An arginine on a loop stood out in this site on a GCN5-related N-acetyltransferase from Parvibaculaceae, with a run of glutamates and a tryptophan-bearing strand nearby. The binder was a 75-residue miniprotein. All structures and binding effects described here were computed with a model, and none was measured.

Target sequence: MQEELKTEQLLLRPLRETDAERLAGLANNWNIARMLSRMPYPYALNMAQDWIARTAAERAEGEEFVYAVTNGEGFIGTCGIQAHANGTHEIGYWIGEPYWNRGYATEAARAVLADGITRFGAETIVSGHYWENHASGRVLTKLGFRYTGEEYRWCAARQEKVRCLTMRLARLDN

Starting binder: MEFNEEFFEKVRKFVSKSPELKEELKKALTRKKFRKILLKIFKEFGGDEYEEFKEFLNDPNIFYYLLSYYNPGYF

The predicted pose of the binder on its target:
């Protein structure tokens, strides 16, 4: 994966220690955390600091590539792709609530997806969203994902399994 | 993939036999390292079931549940 991805409105780059306060401030939001599988709630500064260090190690090992999504105002969310032991590569993202409904999630995910297709092959790329998260469904559909089924996934914030709609990237000319 | 309580109970028993490896699971910085520690535990205590347990870890839902359980500070 490329270290930096530049789009029309965004710069995607590796997370930095200096992102920790902004990341924690935006991530400490129930409306975000309850829609993600691994994000705890409440979300504290030390969790952001720890996670930033882990993303650097994961990138060095080639297991996960997380980007800070930044616009003209700075850090607004994250977007990344992670390898699974079953040979699939899963794309995921979140954008801070003040920045919703501005096309940022789609723009960021499209850039990560383009580089991920080149590196991993379109046929290996998957995603999904919790059944209530209709906005994420629309983003993923715009990116060319198609629904493949459902499963239950552990949600750290809710401390329970939640029904997740699974999706796979359709092989289309992009 | 369904939650496999029988598998998780066996994993908990194996992990309990080595406090040192349990602590290594808690402190593992990456998923690759966490997986390697689990495979070491399965090799030492899983006997003839080693390959079956290894295959279960290929399911992301099983793997991330174990990661959440033993390395709660991960992300």
């Amino acid at each position: 994966m490329q270290e930096e991805l530049k789009t029309e409105q965004l710069l995607l780059r590796p997370l930095r220690e200096t992102d920790a306060e902004r990341l924690a401030g935006l991530a400490n939001n129930w409306n975000i955390a309850r829609m993600l599988s691994r994000m705890p709630y409440p979300y504290a500064l030390n969790m952001a600091q720890d996670w930033i260090a882990r993303t650097a190690a994961e990138r060095a090992e080639g297991e996960e590539f997380v980007y800070a999504v930044t616009n003209g105002e700075g850090f607004i969310g994250t977007c990344g792709i992670q390898a699974h032991a079953n040979g699939t590569h899963e794309i995921g993202y979140w954008i801070g609530e003040p920045y919703w409904n501005r096309g940022y999630a789609t723009e960021a995910a499209r850039a990560v997806l383009a580089d991920g297709i080149t590196r991993f092959g379109a046929e290996t790329i998957v995603s999904g969203h919790y059944w209530e998260n209709h906005a994420s469904g629309r983003v993923l559909t715009k990116l060319g994902f198609r629904y493949t089924g459902e499963e239950y996934r552990w949600c750290a914030a809710r401390q329970e399994k939640v029904r997740c709609l699974t999706m796979r990237l359709a092989r289309l000319d992009n | 993939m369904e939650f496999n309580e029988e598998f998780f109970e066996k994993v908990r028993k194996f992990v309990s036999k080595s406090p040192e490896l349990k602590e290594e699971l808690k402190k593992a910085l990456t998923r690759k390292k966490f997986r390697k520690i689990l495979l070491k535990i399965f090799k030492e205590f899983g006997g003839d079931e080693y390959e079956e347990f290894k295959e279960f870890l290929n399911d992301p839902n099983i793997f991330y549940y174990l990661l959440s359980y033993y390395n709660p500070g991960y992300f």

Every mutation was made in the binder, and each trial was compared with the working design, the best one up to that point.

## Trial 1: A28D and P60H

Let's begin with A28D and P60H. The backbone of binder Ala28 hydrogen-bonded to target Arg54, and Pro60 rested against target His84. Together the mutations left predicted binding about the same, and neither was kept. Asp28 formed a salt bridge with Arg54 in place of the backbone bond, perhaps an even trade, while His60 still lay against His84.

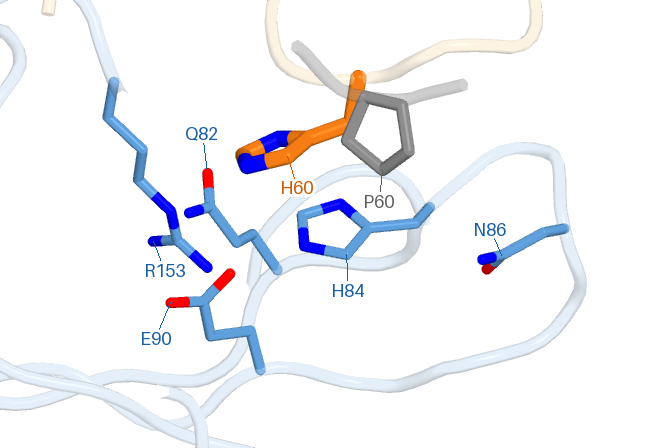
P60H near target Gln82, His84 and Asn86, with the old side chain in gray, the new one in orange and target residues in blue. Here and below, any dashes link polar atoms that lie close in one sampled model; the discussion ignores those that don't recur across predictions.

## Trial 2: K13S

Binder Lys13, in the first helix, had no steady contact with the target. In the K13S variant, predicted recognition was intact but no better, so lysine stayed. Serine made no contact either, as suits a position away from the interface.

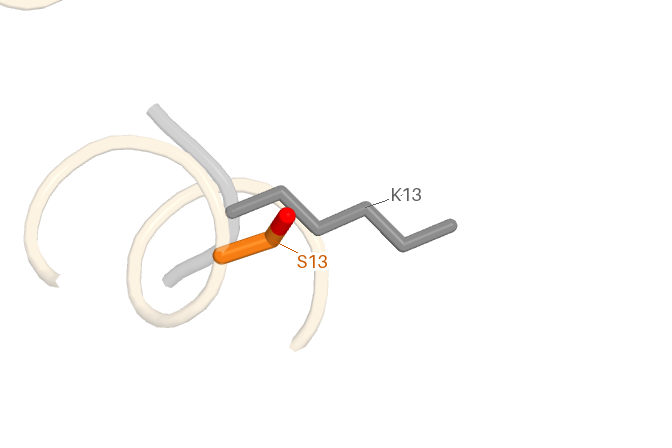
K13S, with no target residue close enough to draw.

## Trial 3: R31K and N58Y

Binder Arg31 salt-bridged target Glu58 and touched Glu63, Glu64 and Gln82, but lay near the like charge of Arg38. Binder Asn58 leaned on target Ala85. Relative to the working design, R31K with N58Y made a better predicted binder, and both were carried forward.

Lys31 bridged both Glu58 and Glu64, while Tyr58 kept the Ala85 contact. Lysine's compact charged tip may have fitted the acidic cluster better, though the tyrosine could also have contributed.

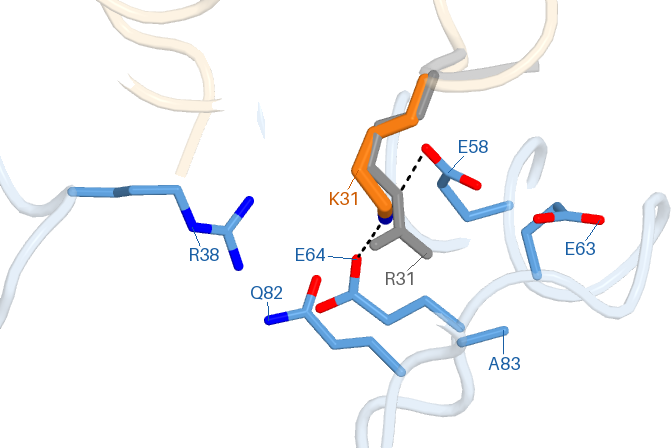
R31K among target Arg38, Glu58, Glu63, Glu64 and Gln82.

## Trial 4: A28Q, K32L and P60L

Binder Ala28 now only grazed target Arg54, Lys32 lay against Glu63, and Pro60 against His84. A28Q, K32L and P60L were predicted to hurt binding badly and were discarded. No reliable complex emerged, so contacts could not explain the loss. Removing a positive charge beside glutamates was one plausible cause.

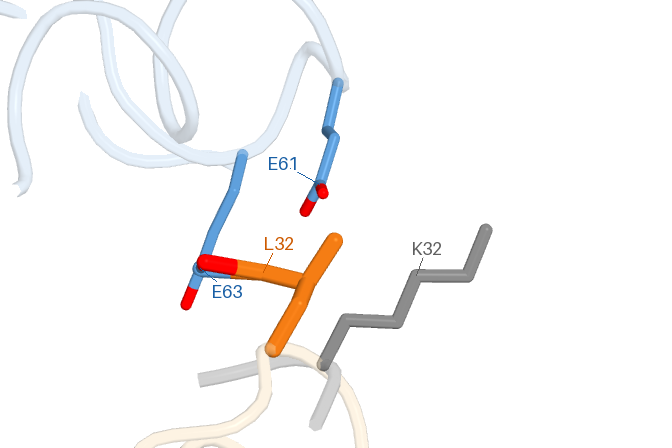
K32L with target Glu61 and Glu63.

## Trial 5: M1L and K31E

Binder Met1 brushed target Glu151 and Tyr152, while Lys31 paired with Glu58 and Glu64. In the variant with M1L and K31E, predicted recognition was far poorer, and it was dropped. The binder could not be placed with confidence. Repulsion between the new glutamate and the target's was the likely culprit, although it was not tested alone.

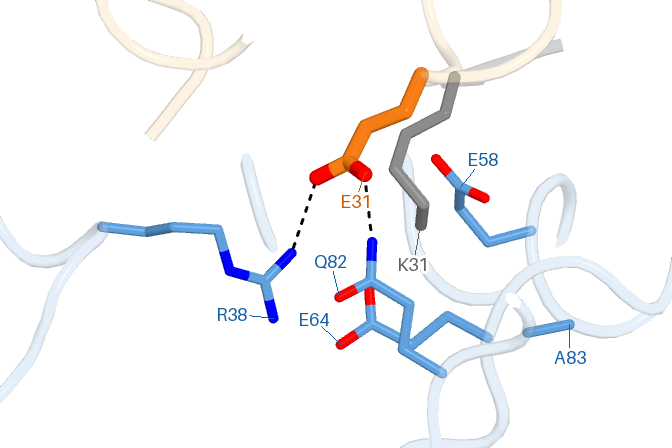
K31E with target Arg38, Glu58, Glu64 and Gln82.

## Trial 6: Y74G

Binder Tyr74, in the C-terminal loop, lay against target Arg54 and Glu58 and hydrogen-bonded to the latter. Y74G made a better predicted binder and entered the working design.

Gly74 formed backbone-to-backbone hydrogen bonds with target Arg38 and Met39. Binder Leu67 also reached Arg38, and Phe75 met target Leu36 and Gly92. Small, flexible glycine probably let the tail settle along the target's loop. A side chain with good contacts can still obstruct a better arrangement.

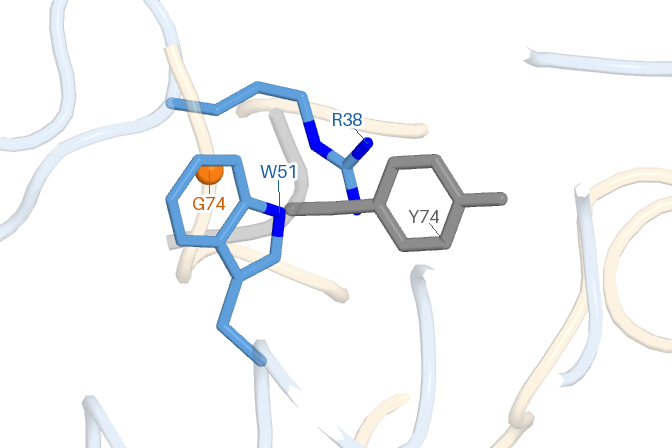
Y74G near target Arg38 and Trp51, with the old binder laid onto the new pose.

## Trial 7: F3H and K31Q

Now consider F3H and K31Q. Binder Phe3 touched target Lys161, and Lys31 held its salt bridges. Predicted binding hardly changed, and the pair was not adopted. His3 lost steady contact, but Gln31 kept a backbone hydrogen bond to target Glu58 and added a bond to Gln82. A long, neutral, polar side chain could apparently stand in for lysine.

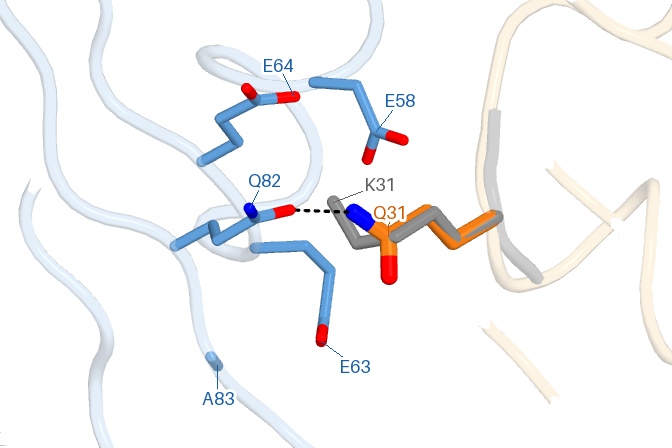
K31Q with target Glu58, Glu63, Glu64 and Gln82.

## Trial 8: Y58F and L67M

Binder Tyr58 rested on target Ala85, and Leu67 on Arg38. With Y58F and L67M, predicted recognition was poorer, so both were rejected. Phe58 still touched Ala85, but Met67 had no steady partner, and binder Phe75 lost target Leu36 and Gly92. This suggested that leucine helped seat the tail, without ruling out a role for the tyrosine hydroxyl.

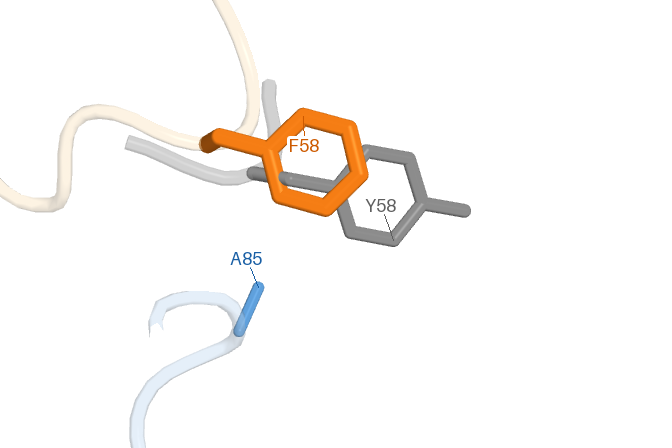
Y58F beside target Ala85.

## Trial 9: K31S, Y64N and Y69Q

Binder Lys31 bridged target Glu58 and Glu64, Tyr64 skimmed Arg38 and Gln82, and Tyr69 lay on Trp154. Relative to the working design, K31S, Y64N and Y69Q made a much poorer predicted binder, which was set aside.

The binder shifted. Asn64 touched Arg38 and hydrogen-bonded to Gln82, but Ser31 held nothing steadily and Gln69 scarcely reached Trp154. Weakening two separate anchors probably outweighed the gains.

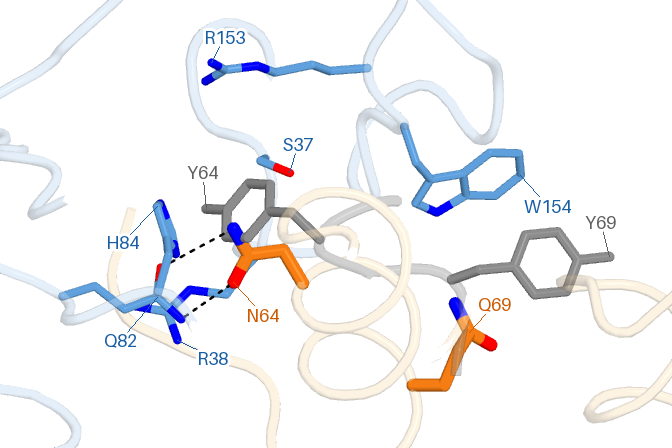
Y64N and Y69Q near target Arg38, Gln82, His84 and Trp154.

## Trial 10: S68Y and G73Y

Next came S68Y and G73Y. Binder Ser68 touched target Ser37 and Trp154, and Gly73 bonded backbone to backbone with Arg38. The pair was predicted to hurt binding and was not kept.

Tyr68 found target Ala156 and Gln159, and Tyr73 found Met47. However, the backbone bond disappeared, as did the contacts of binder Leu67 with Arg38 and Phe75 with Leu36 and Gly92. The added bulk seemed to displace the tail.

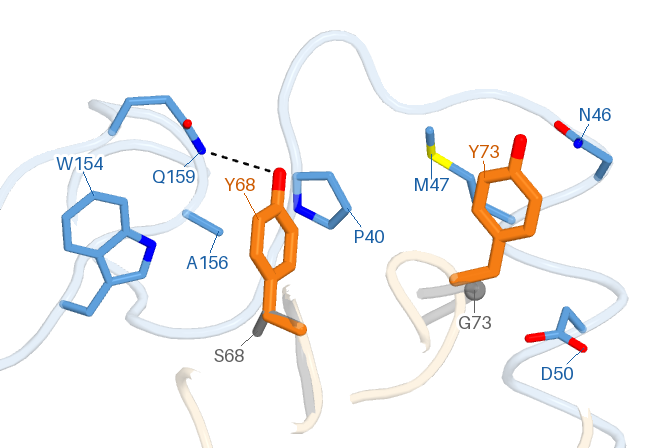
S68Y and G73Y near target Met47, Trp154, Ala156 and Gln159, with the old binder laid onto the new pose.

## Trial 11: K31A, K32M and Y69I

Binder Lys31 sat among the target's glutamates, Lys32 grazed Glu61, and Tyr69 lay on Trp154. In the K31A, K32M and Y69I variant, predicted recognition was far poorer, and the working design stood. There was no trustworthy complex to inspect. Losing both positive charges and an aromatic ring offered several possible causes.

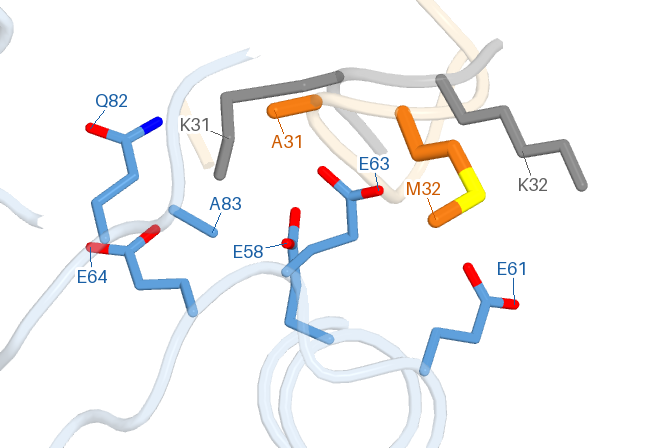
K31A and K32M with target Glu58, Glu61, Glu63 and Glu64.

## Trial 12: K31H and Y64T

Binder Lys31 still paired with target Glu58 and Glu64, and Tyr64 lightly touched Arg38 and Gln82. K31H with Y64T made a poorer predicted binder and was rejected. His31 hydrogen-bonded to Glu58 without forming salt bridges, and Thr64 leaned on Arg38. Since glutamine had been tolerated at position 31, lost charge was an incomplete explanation. Histidine's rigid ring, or threonine's poor fit to a helix, may have mattered.

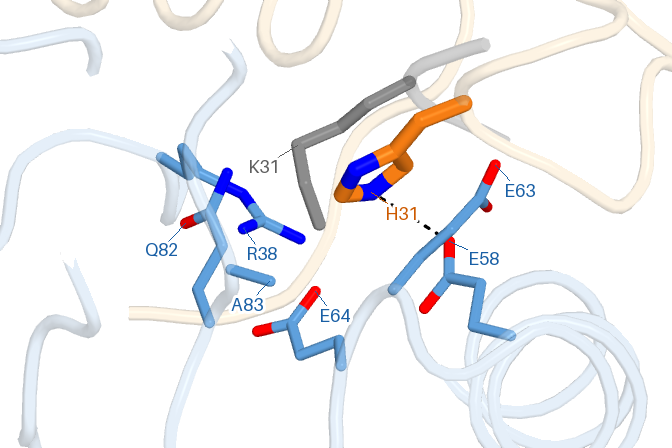
K31H among target Arg38, Glu58, Glu64 and Gln82.

## Trial 13: L39K

Let's turn to L39K. Binder Leu39, in the third helix, had no steady target contact. Predicted binding was essentially unchanged, and leucine stayed. Lys39 found no partner either, and the loss of binder Phe3's contact with target Lys161 and Pro60's with His84 carried no evident cost.

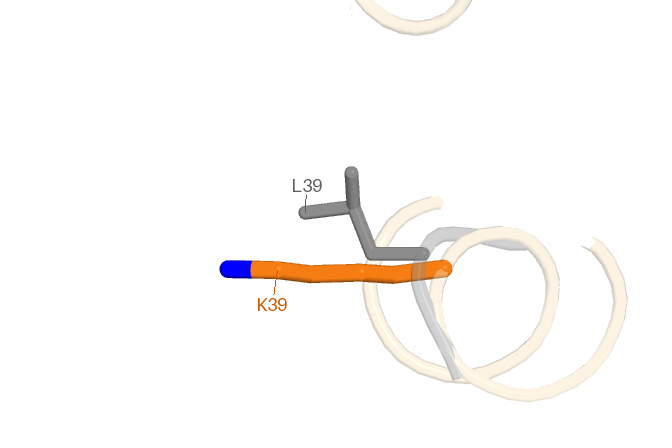
L39K, with no target residue within drawing range.

## Trial 14: M1G and Y64D

Binder Met1 now lacked a steady contact, and Tyr64 only skimmed target Arg38 and Gln82. In the M1G and Y64D variant, predicted recognition was better, and both mutations were kept.

Gly1 brushed target Glu151 and Tyr152, and Asp64 settled against Arg38. Binder Lys31 exchanged its Glu58 salt bridge for a hydrogen bond to Gln82. Asparagine and threonine had also reached Arg38, in unsuccessful combinations, so aspartate's negative charge may have helped. No salt bridge appeared there, however, and M1G could share the credit.

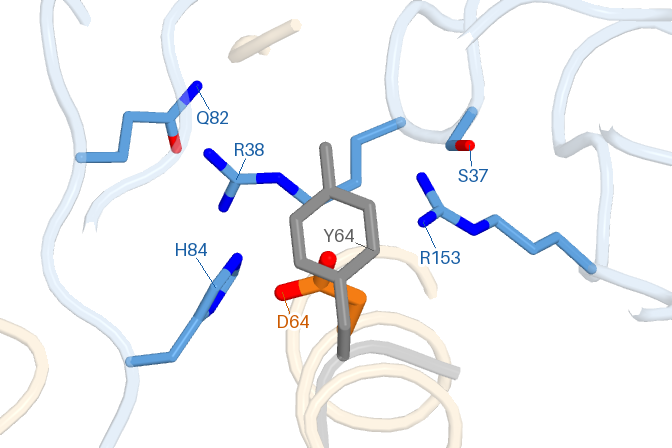
Y64D near target Ser37, Arg38, Gln82 and His84.

## Trial 15: F3L, E5L and L66M

Binder Phe3 touched target Trp154 and Lys161, while Glu5 and Leu66 had no steady partners. Relative to the working design, F3L, E5L and L66M made a better predicted binder, and all three were carried forward.

Leu3 spread across target Tyr152, Arg153, Trp154 and Lys161, bonding to the last through its backbone. Leu5 joined it on Trp154 and Lys161, while Met66 stayed out of contact. Binder Phe75 also gained backbone bonds with target Ser37 and Arg38. The leucines plausibly helped by covering the indole ring and lysine's nonpolar stem, though no mutation was isolated.

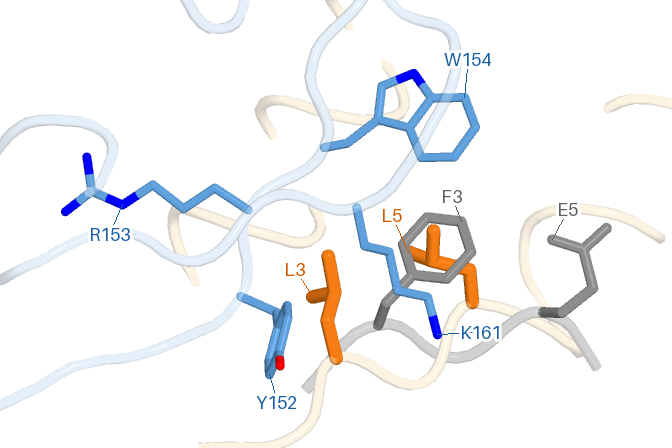
F3L and E5L against target Tyr152, Arg153, Trp154 and Lys161.

## Trial 16: K32R

Binder Lys32 now salt-bridged target Glu63. K32R was predicted to leave binding about the same and was not adopted. Arg32 bridged both Glu61 and Glu63, suggesting that either positive side chain sufficed and that an extra ion pair added little.

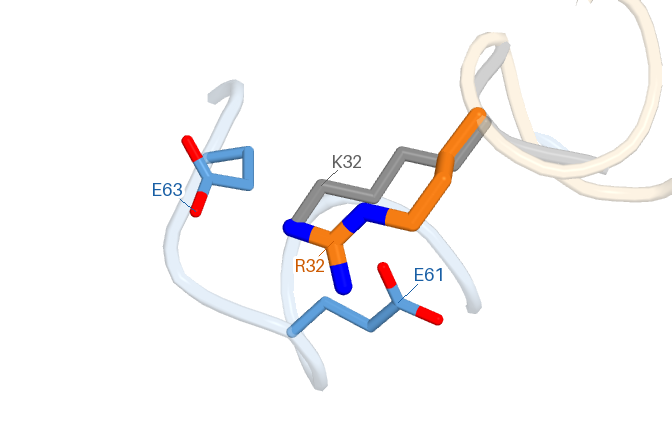
K32R beside target Glu61 and Glu63.

## Trial 17: F7L and L29R

Binder Phe7 had no steady target contact, and Leu29 rested on target Ala57. With F7L and L29R, predicted recognition was far poorer, and both were discarded.

Leu7 remained out of contact, and Arg29 only grazed target Ala53, Arg54, Ala57 and Glu58. Binder Leu3 also lost Tyr152, Arg153 and its backbone bond to Lys161. Arginine may have suited the small nonpolar spot poorly, or shrinking Phe7 may have unsettled the binder's N-terminus.

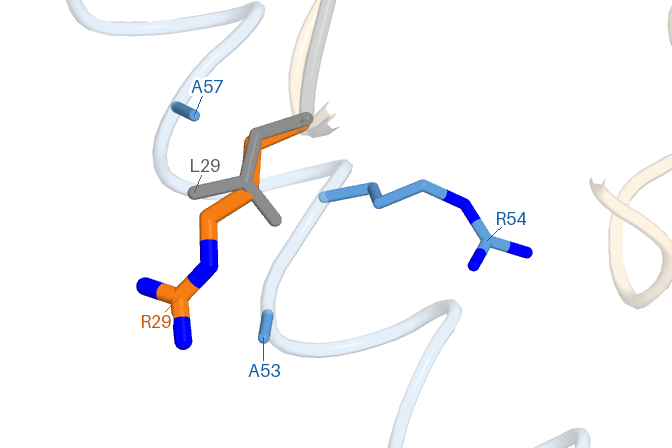
L29R near target Ala53, Arg54 and Ala57.

## What the target wants

The best design came from trial 15 and carried M1G, F3L, E5L, R31K, N58Y, Y64D, L66M and Y74G. Its predicted binding was far better than the start's, with a confidently modelled interface.

Final binder: GELNLEFFEKVRKFVSKSPELKEELKKALTKKKFRKILLKIFKEFGGDEYEEFKEFLYDPNIFDYMLSYYNPGGF

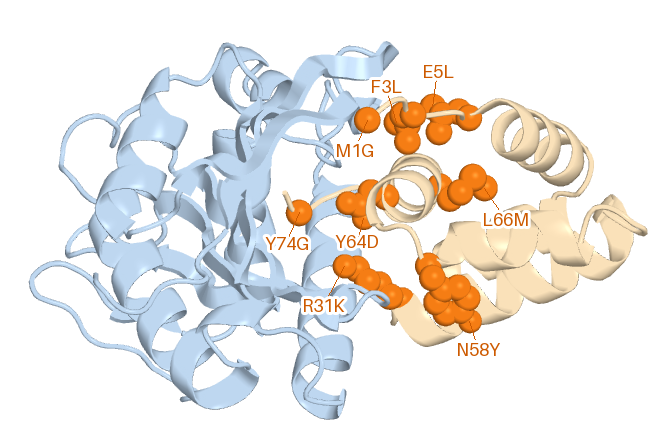
The final complex, with the target pale blue, the binder pale orange and side chains that differ from the start as orange spheres.

The predictions favored long, polar side chains facing the target's glutamates: lysine at binder position 31, with glutamine tolerated, and lysine or arginine at 32. They favored nonpolar cover for target Trp154, supplied by Leu3, Leu5, Tyr65 and Tyr69, and for Ala57, supplied by Leu29.

Around target Arg38, they favored binder Asp64, Leu67 and a slim tail with glycines at 73 and 74. That tail bonded to the target's loop through its backbone and placed Phe75 against strand residues including Val66, Tyr93 and Trp94.

The predictions disfavored bulk near that loop, acidic or very short residues at 31, loss of the charge at 32 or the ring at 69, and arginine at 29. Most of these warnings came from combined mutations, so each remained an inference about the individual position.